Q: The target is CoA transferase subunit A: MYTMIQAGSMGVPFTSTLGYAGTDILERRPDDFKIIENPFDSQERTVVAKAMNPDVAIFHGLKGDRLGNVLVQKHGEELLLAQASRRVIVTVEEIVNSVDFEDSDGWFIPAIHVSAVVHAPLGAHPTGVPGLYDADEDRINEYVKASGTDESFGKYLNRYVFEVGSHQQYLELVGLRPELEAVAR

The starting minibinder is: GEEREIDIVVLFASPPFLLAIALILFIQRENFSLGSDLARRILREIAEAARRRQRFGGRYLARVRVRVRS

Backbone model:
């Protein structure tokens, strides 16, 4: 999927990759991957990945501003996903007056690629954000346990998602206070 | 309205809750026509995709396709 998003971000219909040659991916996902002859070397065949342009992309970042600029961790997937997608929703730990495009603590995503910036301190919970807060292992274990059946997962979603009216209510439900976590950063 | 498929991609550095909360807030602020019942179906599909692809400590992209009327 990374290669498909990369092609989508570049605006090309497909892109070549060497990482899937000789694998079962062509049998498992024939609509997304194909083998073609290299047009510049008739002795070479290459796997091509179909471009993907998502309707909605969702990820969590570090900072955002009211113009829609965001700063994310340096992983690369967020920027490519934002460039490939029609609508991009970014939750962020902190709203700032202006996101610095030269901030070395992360990668800058320009507002032109962002549809909504949502202030969600501790928003990666129950996982953590390196340098800010640790994973909540009890809540992760509860999620893993609940995921075992459709019934238990349905109850889990009702409690933590559908019966919760706001991010603040979610944090209160799991015993977290944003101001205490913000001080600890 | 016209029936269409919404193709959603989520980066699973974040758990299913963050995804659900962000999508609810997006629907509530950007598109009232989806309604609460449709939003619940979209969130269930995202959460089911996350459950099938769950990984801890890793980053991965998940694709979710949700059929809706617009």
């Amino acid at each position: 999927m990374y290669t498909m998003i990369q092609a989508g971000s570049m605006g090309v219909p497909f892109t070549s990759t060497l990482g899937y040659a000789g694998t079962d991916i062509l049998e498992r996902r024939p609509d997304d991957f194909k083998i073609i002859e290299n047009p510049f070397d008739s002795q070479e065949r290459t796997v091509v990945a179909k471009a993907m342009n998502p309707d909605v992309a969702i990820f969590h970042g570090l900072k955002g501003d009211r113009l829609g600029n965001v700063l994310v961790q340096k992983h690369g997937e967020e920027l490519l996903l934002a460039q490939a997608s029609r609508r991009v929703i970014v939750t962020v730990e902190e709203i700032v007056n202006s996101v610095d495009f030269e901030d070395s603590d992360g990668w800058f995503i320009p507002a032109i690629h962002v549809s909504a910036v949502v202030h969600a301190p501790l928003g990666a919970h129950p996982t953590g954000v390196p340098g800010l807060y640790d994973a909540d292992e009890d809540r992760i274990n509860e999620y893993v346990k609940a995921s075992g059946t459709d019934e238990s997962f349905g109850k889990y979603l009702n409690r933590y998602v559908f019966e919760v009216g706001s991010h603040q209510q979610y944090l209160e439900l799991v015993g977290l206070r944003p101001e205490l976590e913000a001080v600890a950063r | 309205g016209e029936e269409r498929e919404i193709d959603i991609v989520v980066l699973f550095a974040s758990p299913p809750f963050l995804l659900a909360i962000a999508l609810i807030l997006f629907i509530q602020r950007e598109n009232f026509s989806l309604g609460s019942d449709l939003a619940r179906r979209i969130l269930r599909e995202i959460a089911e995709a996350a459950r099938r692809r769950q990984r801890f400590g890793g980053r991965y992209l998940a694709r979710v396709r949700v059929r809706v009327r617009s």

All structures and outcomes here are computed predictions, not experimental results.

Binder Ala62, in strand 2, only grazes target Met1. Does Ala62Pro give a stronger binder, a weaker binder, or no change?

A: A weaker binder is predicted, with no reliable bound pose. Proline lacks a backbone NH and probably disrupts the strand.

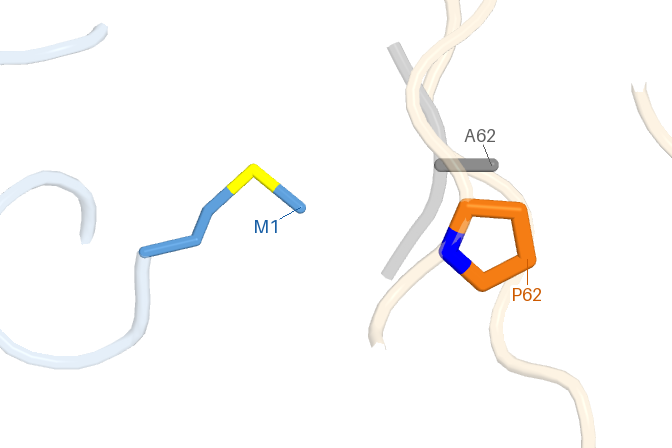
Ala62Pro near target Met1, with the old side chain gray, the new one orange and the target blue. Only one of the repeated predictions is pictured each time, with dashes for its possible hydrogen bonds; some don't hold up in repeat predictions, and the text doesn't count them.

Q: Binder loop residue Phe56 rests on target Ile140, Tyr143 and Val144. In which direction does Phe56Met push binding?

A: Nowhere; predicted binding stays about level. The pose shifts, and methionine keeps target Ile140 and Val144 but loses Tyr143, suggesting that an aromatic ring is optional here.

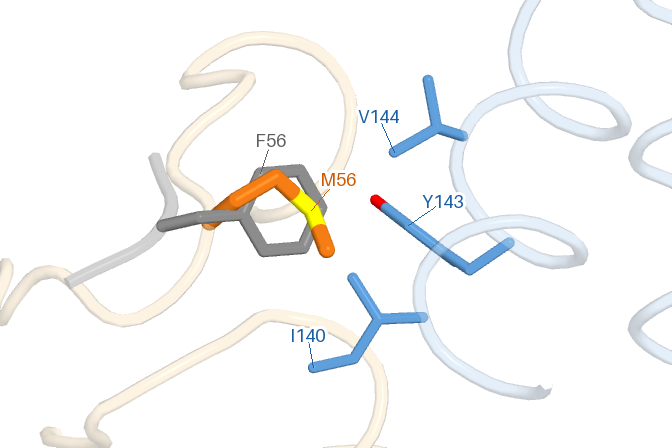
Phe56Met with target Ile140, Tyr143 and Val144.

Q: Leu18, in binder helix 1, contacts target Thr91 and Gly123. Tell me what Leu18Ala does to affinity.

A: It leaves predicted affinity essentially unchanged. Alanine retains only target Gly123, so leucine's extra reach seems to add little.

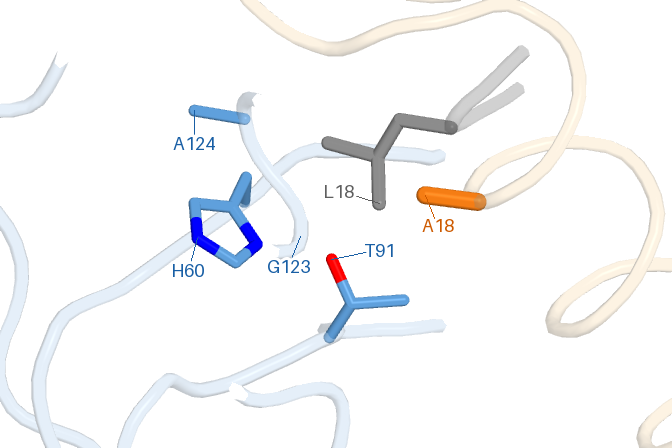
Leu18Ala with target His60, Thr91, Gly123 and Ala124.

Q: Binder Leu11, in strand 1, pairs backbones with target Ile58 and touches Phe59, Glu77 and Glu78. Binder Ala47, in helix 2, meets target Phe153. Does Leu11Phe/Ala47Arg raise, lower, or preserve binding?

A: It lowers predicted binding, and no dependable pose emerges. Either larger side chain could crowd the interface, but their effects cannot be separated.

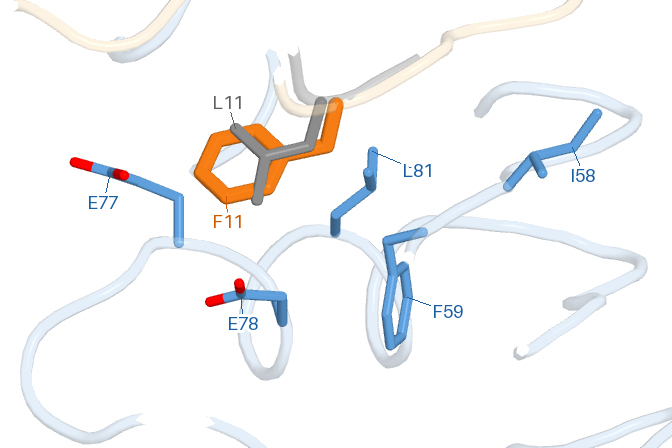
Leu11Phe with target Ile58, Phe59, Glu77 and Glu78.

Q: Arg51, in binder helix 2, forms a salt bridge with target Asp150, hydrogen-bonds to Ser147's backbone and leans on Phe153. Is the Arg51Glu variant stronger, weaker, or the same?

A: Weaker, by prediction, and its placement is uncertain. Reversing the charge probably turns attraction to target Asp150 into repulsion.

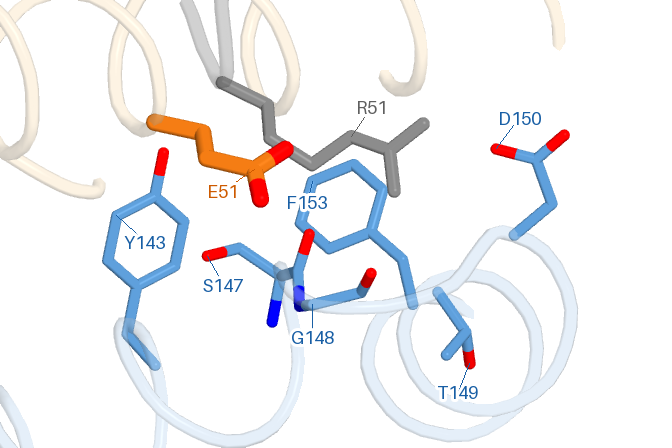
Arg51Glu laid onto the baseline pose, with target Ser147, Asp150 and Phe153.

Q: Ile6, in binder strand 1, just brushes target Asp55 and Val56. Which way does Ile6Phe move binding?

A: Modelled binding stays put. The ring only skims target Asp55, so bulk alone seems insufficient. A new salt bridge from binder Arg4 to that aspartate brings no clear gain.

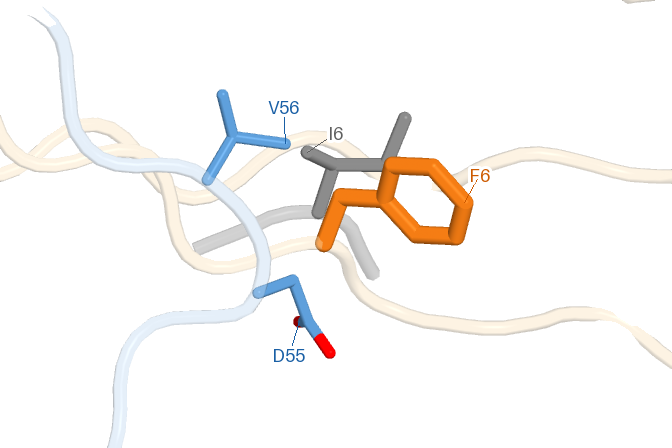
Ile6Phe with target Asp55 and Val56.

Q: Leu43, in binder helix 2, lies against target Phe162. What does Leu43Arg do to affinity?

A: It lowers predicted affinity, leaving no trustworthy pose. A charged group is probably a poor replacement in this hydrophobic contact.

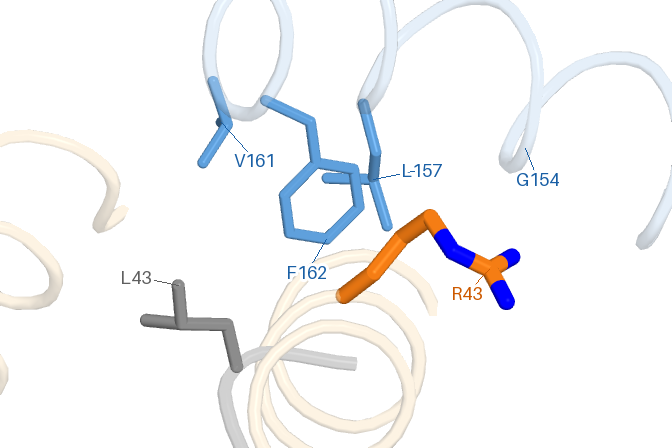
Leu43Arg laid onto the baseline pose, with target Leu157, Val161 and Phe162.

Q: Consider Ile6Met, again replacing the binder isoleucine that brushes target Asp55 and Val56. Does it raise, lower, or preserve binding?

A: It raises predicted binding and becomes the baseline. Methionine settles against both residues, perhaps because its flexible chain fits where branched isoleucine and rigid phenylalanine cannot. The pose also shifts, bringing binder Ile21 onto target Ile58 and binder Ile24 onto target Val118.

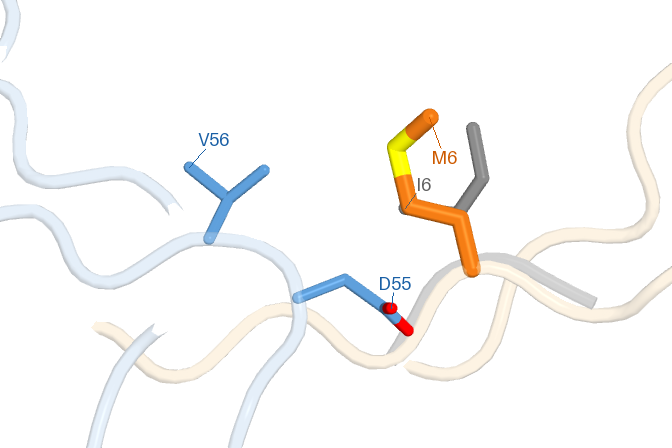
Ile6Met with target Asp55 and Val56.

Q: Binder Ile8, in strand 1, touches target Val56 and Ile58. Sort Ile8Val: stronger, weaker, or no change?

A: No real change is predicted, so the baseline stands. Valine keeps target Val56 and loses Ile58, apparently a dispensable contact for this position.

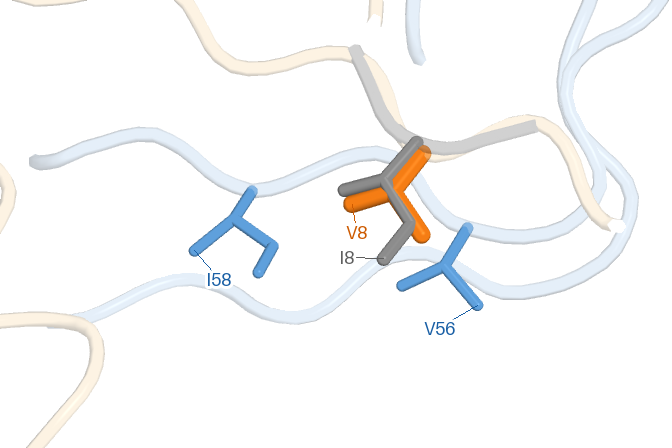
Ile8Val with target Val56 and Ile58.

Q: Arg40, in binder helix 2, rests on target Phe162. In which direction does Arg40Tyr push binding?

A: Downward in the prediction, with no well-defined pose. A rigid ring may fit poorly where arginine can bend, though the contacts don't establish why.

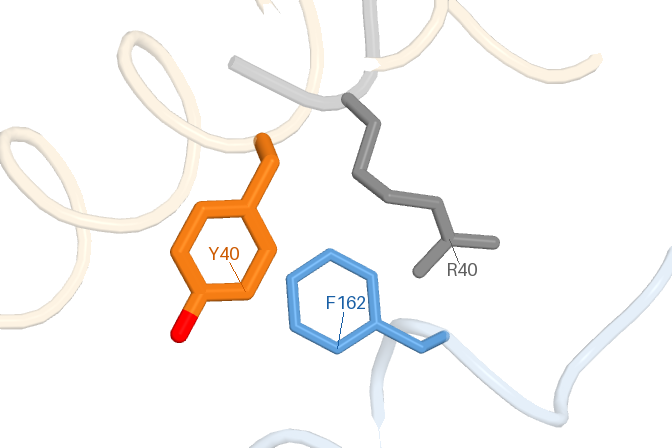
Arg40Tyr laid onto the baseline pose, with target Phe162.

Q: Leu23, in binder helix 1, has no lasting target contact in this baseline. Tell me what Leu23Arg does to affinity.

A: It raises predicted affinity greatly, and this variant becomes the baseline. Arginine lies against target Val161 and Tyr170, probably using its long hydrocarbon stem while its charged tip stays exposed. Binder Leu19 also gains target Phe153, and binder Leu25 gains target Ile58 and Ile89, although some contacts elsewhere disappear.

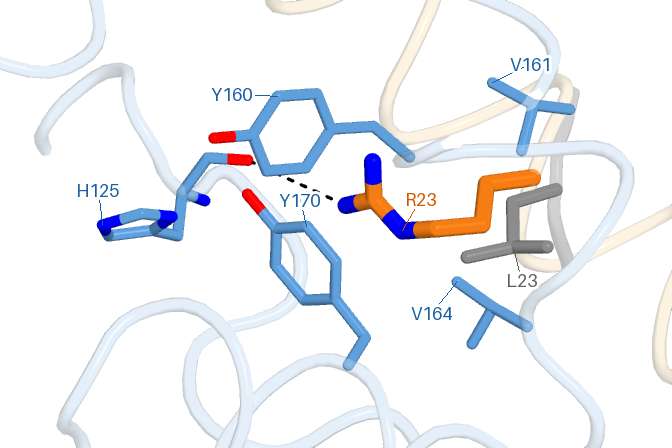
Leu23Arg with target His125, Val161 and Tyr170.

Q: Neighboring binder Ala22 makes no consistent target contact. Does Ala22Leu raise, lower, or preserve binding?

A: It lowers computed binding. Leucine scarcely reaches target Val161, while binder Leu43 loses that residue and binder Leu25 loses target Ile89. The added bulk may disturb how the binder's helices sit.

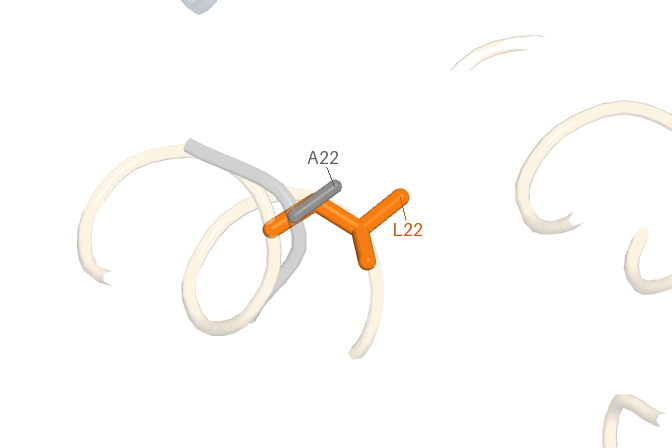
Ala22Leu, with no target residue close enough to draw.

Q: In binder helix 1, Ile21 contacts target Ile58, and binder Ile27 contacts target Ser166. Is Ile21Leu/Ile27Gln stronger, weaker, or unchanged?

A: Stronger, as modelled, and both substitutions join the baseline. Leucine keeps target Ile58 and adds Thr91. Glutamine touches target Gly165 and Ser166 and hydrogen-bonds to the backbones of Val164, Ser166 and His167. An amide plausibly suits this accessible backbone, but neither substitution can take sole credit.

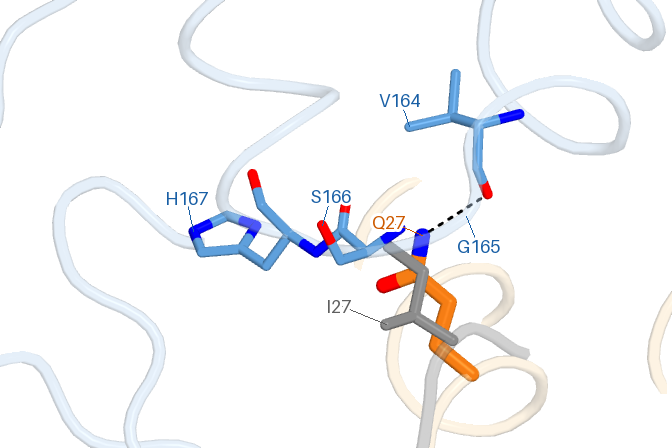
Ile27Gln with target Val164, Gly165, Ser166 and His167.

Q: Binder Phe17, in helix 1, sits against target His60, Ala124 and Thr127, while binder Phe56 covers target Ile140 and Val144. Which way does Phe17Ala/Phe56Thr push binding?

A: Downward, by prediction. Alanine keeps only target Thr127, adding a backbone hydrogen bond, and threonine holds no lasting contact. Lost hydrophobic packing is the likely cause, though each position's share is unknown.

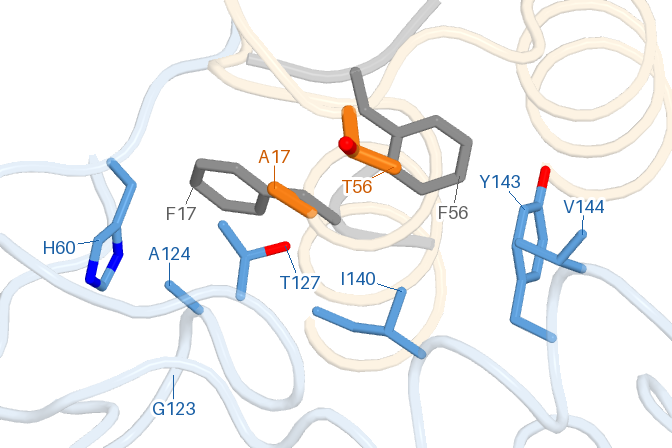
Phe17Ala/Phe56Thr with target His60, Ala124, Thr127, Ile140 and Val144.

Q: Binder Ile8 now touches target Val56, and binder Ala22 still lacks a regular partner. What does Ile8Val/Ala22Leu do to affinity?

A: It lowers predicted affinity sharply. Valine keeps target Val56, leucine finds no stable contact, and binder Ala50 loses its backbone hydrogen bond to target Tyr143. The earlier single substitutions cast suspicion on Ala22Leu, but the contacts don't explain so large a drop.

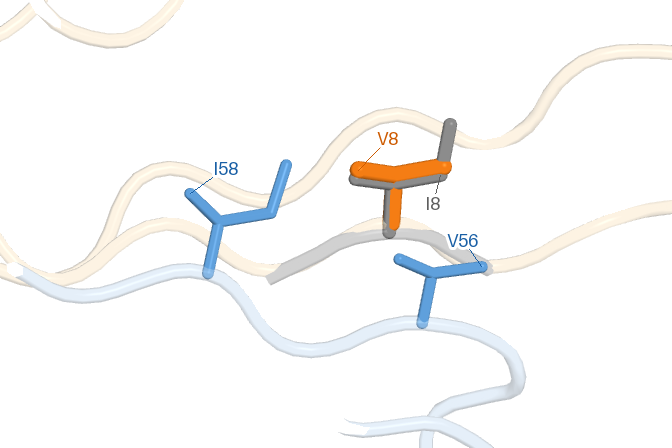
Ile8Val with target Val56 and Ile58.

Q: Consider Arg69Ser, at a position in binder strand 2 without persistent target contact. Does it raise, lower, or preserve binding?

A: It roughly preserves predicted binding, and the baseline stays. Serine does not engage the target either, which probably explains the tolerance.

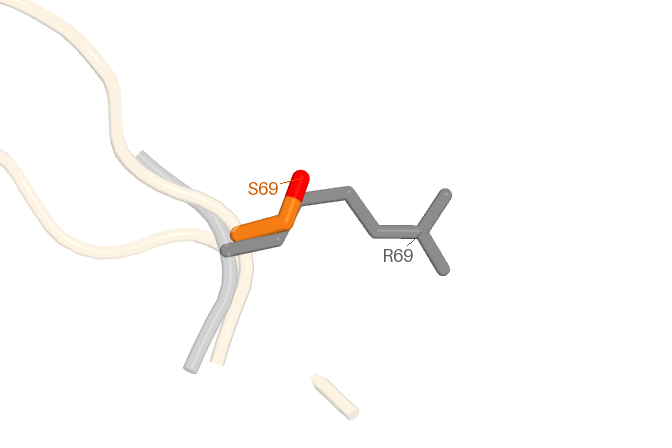
Arg69Ser, with no target residue close enough to draw.

Q: In binder helix 1, Phe26 has no settled target contact, while Phe32 meets target Ile89 and Ala116. Sort Phe26Leu/Phe32Met: stronger, weaker, or no change?

A: Much weaker, in the prediction. Leucine grazes target Val161, and methionine keeps target Ile89 but loses Ala116. The rings may support the binder's own fold as well as the interface, but neither substitution is isolated.

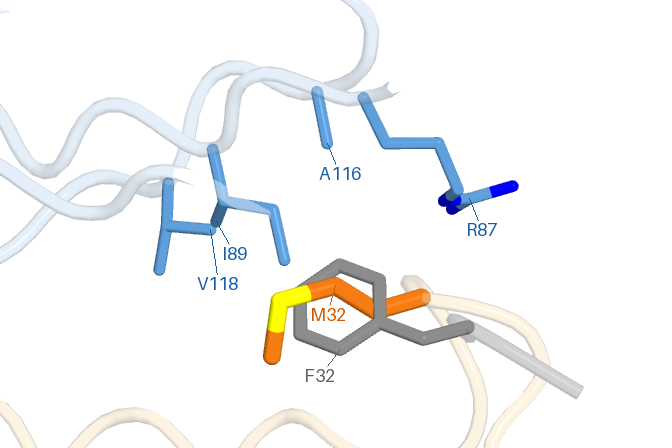
Phe32Met with target Arg87, Ile89, Ala116 and Val118.

Q: Which design comes out best overall?

A: The one carrying Ile6Met/Ile21Leu/Leu23Arg/Ile27Gln, predicted to bind far better than the start, with a confidently modelled interface: GEEREMDIVVLFASPPFLLALARILFQQRENFSLGSDLARRILREIAEAARRRQRFGGRYLARVRVRVRS

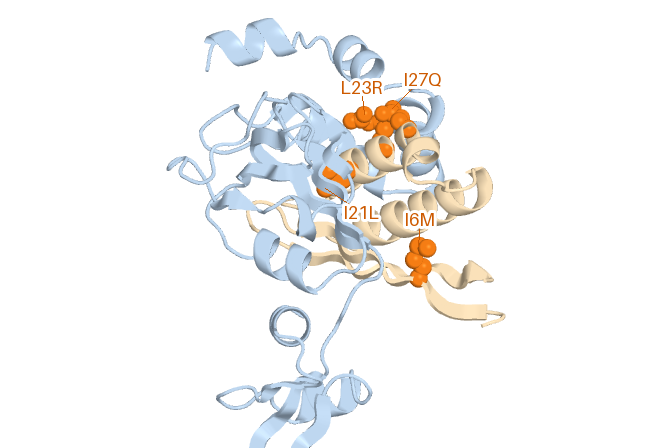
The whole complex, with the target pale blue, the binder pale orange and the substituted side chains as orange spheres.

Q: What does this target want from a binder?

A: The predictions favor a strand whose backbone, at binder Asp7, Val9 and Leu11, pairs with target Asp55, Val56 and Ile58. Flexible methionine is preferred beside it at position 6.

Along binder helix 1, they favor hydrophobic side chains at 17, 19, 21 and 32, reaching target His60, Phe153, Ile58 and Ile89 respectively. Arginine at 23, against target Val161 and Tyr170, brings the largest predicted gain. Glutamine at 27 offers hydrogen bonds to the target backbone, though its benefit is seen only together with leucine at 21.

Elsewhere they favor keeping binder Arg40 and Leu43, the latter against target Phe162, a positive charge at binder position 51 facing target Asp150, and a sizable hydrophobic residue at 56 over target Ile140 and Val144.

In the binder, they disfavor proline at 62, glutamate at 51, arginine at 43, tyrosine at 40 and leucine at 22. Enlarging 11 and 47 together also fares poorly, as does replacing the phenylalanines at 17 and 56, or at 26 and 32, in pairs.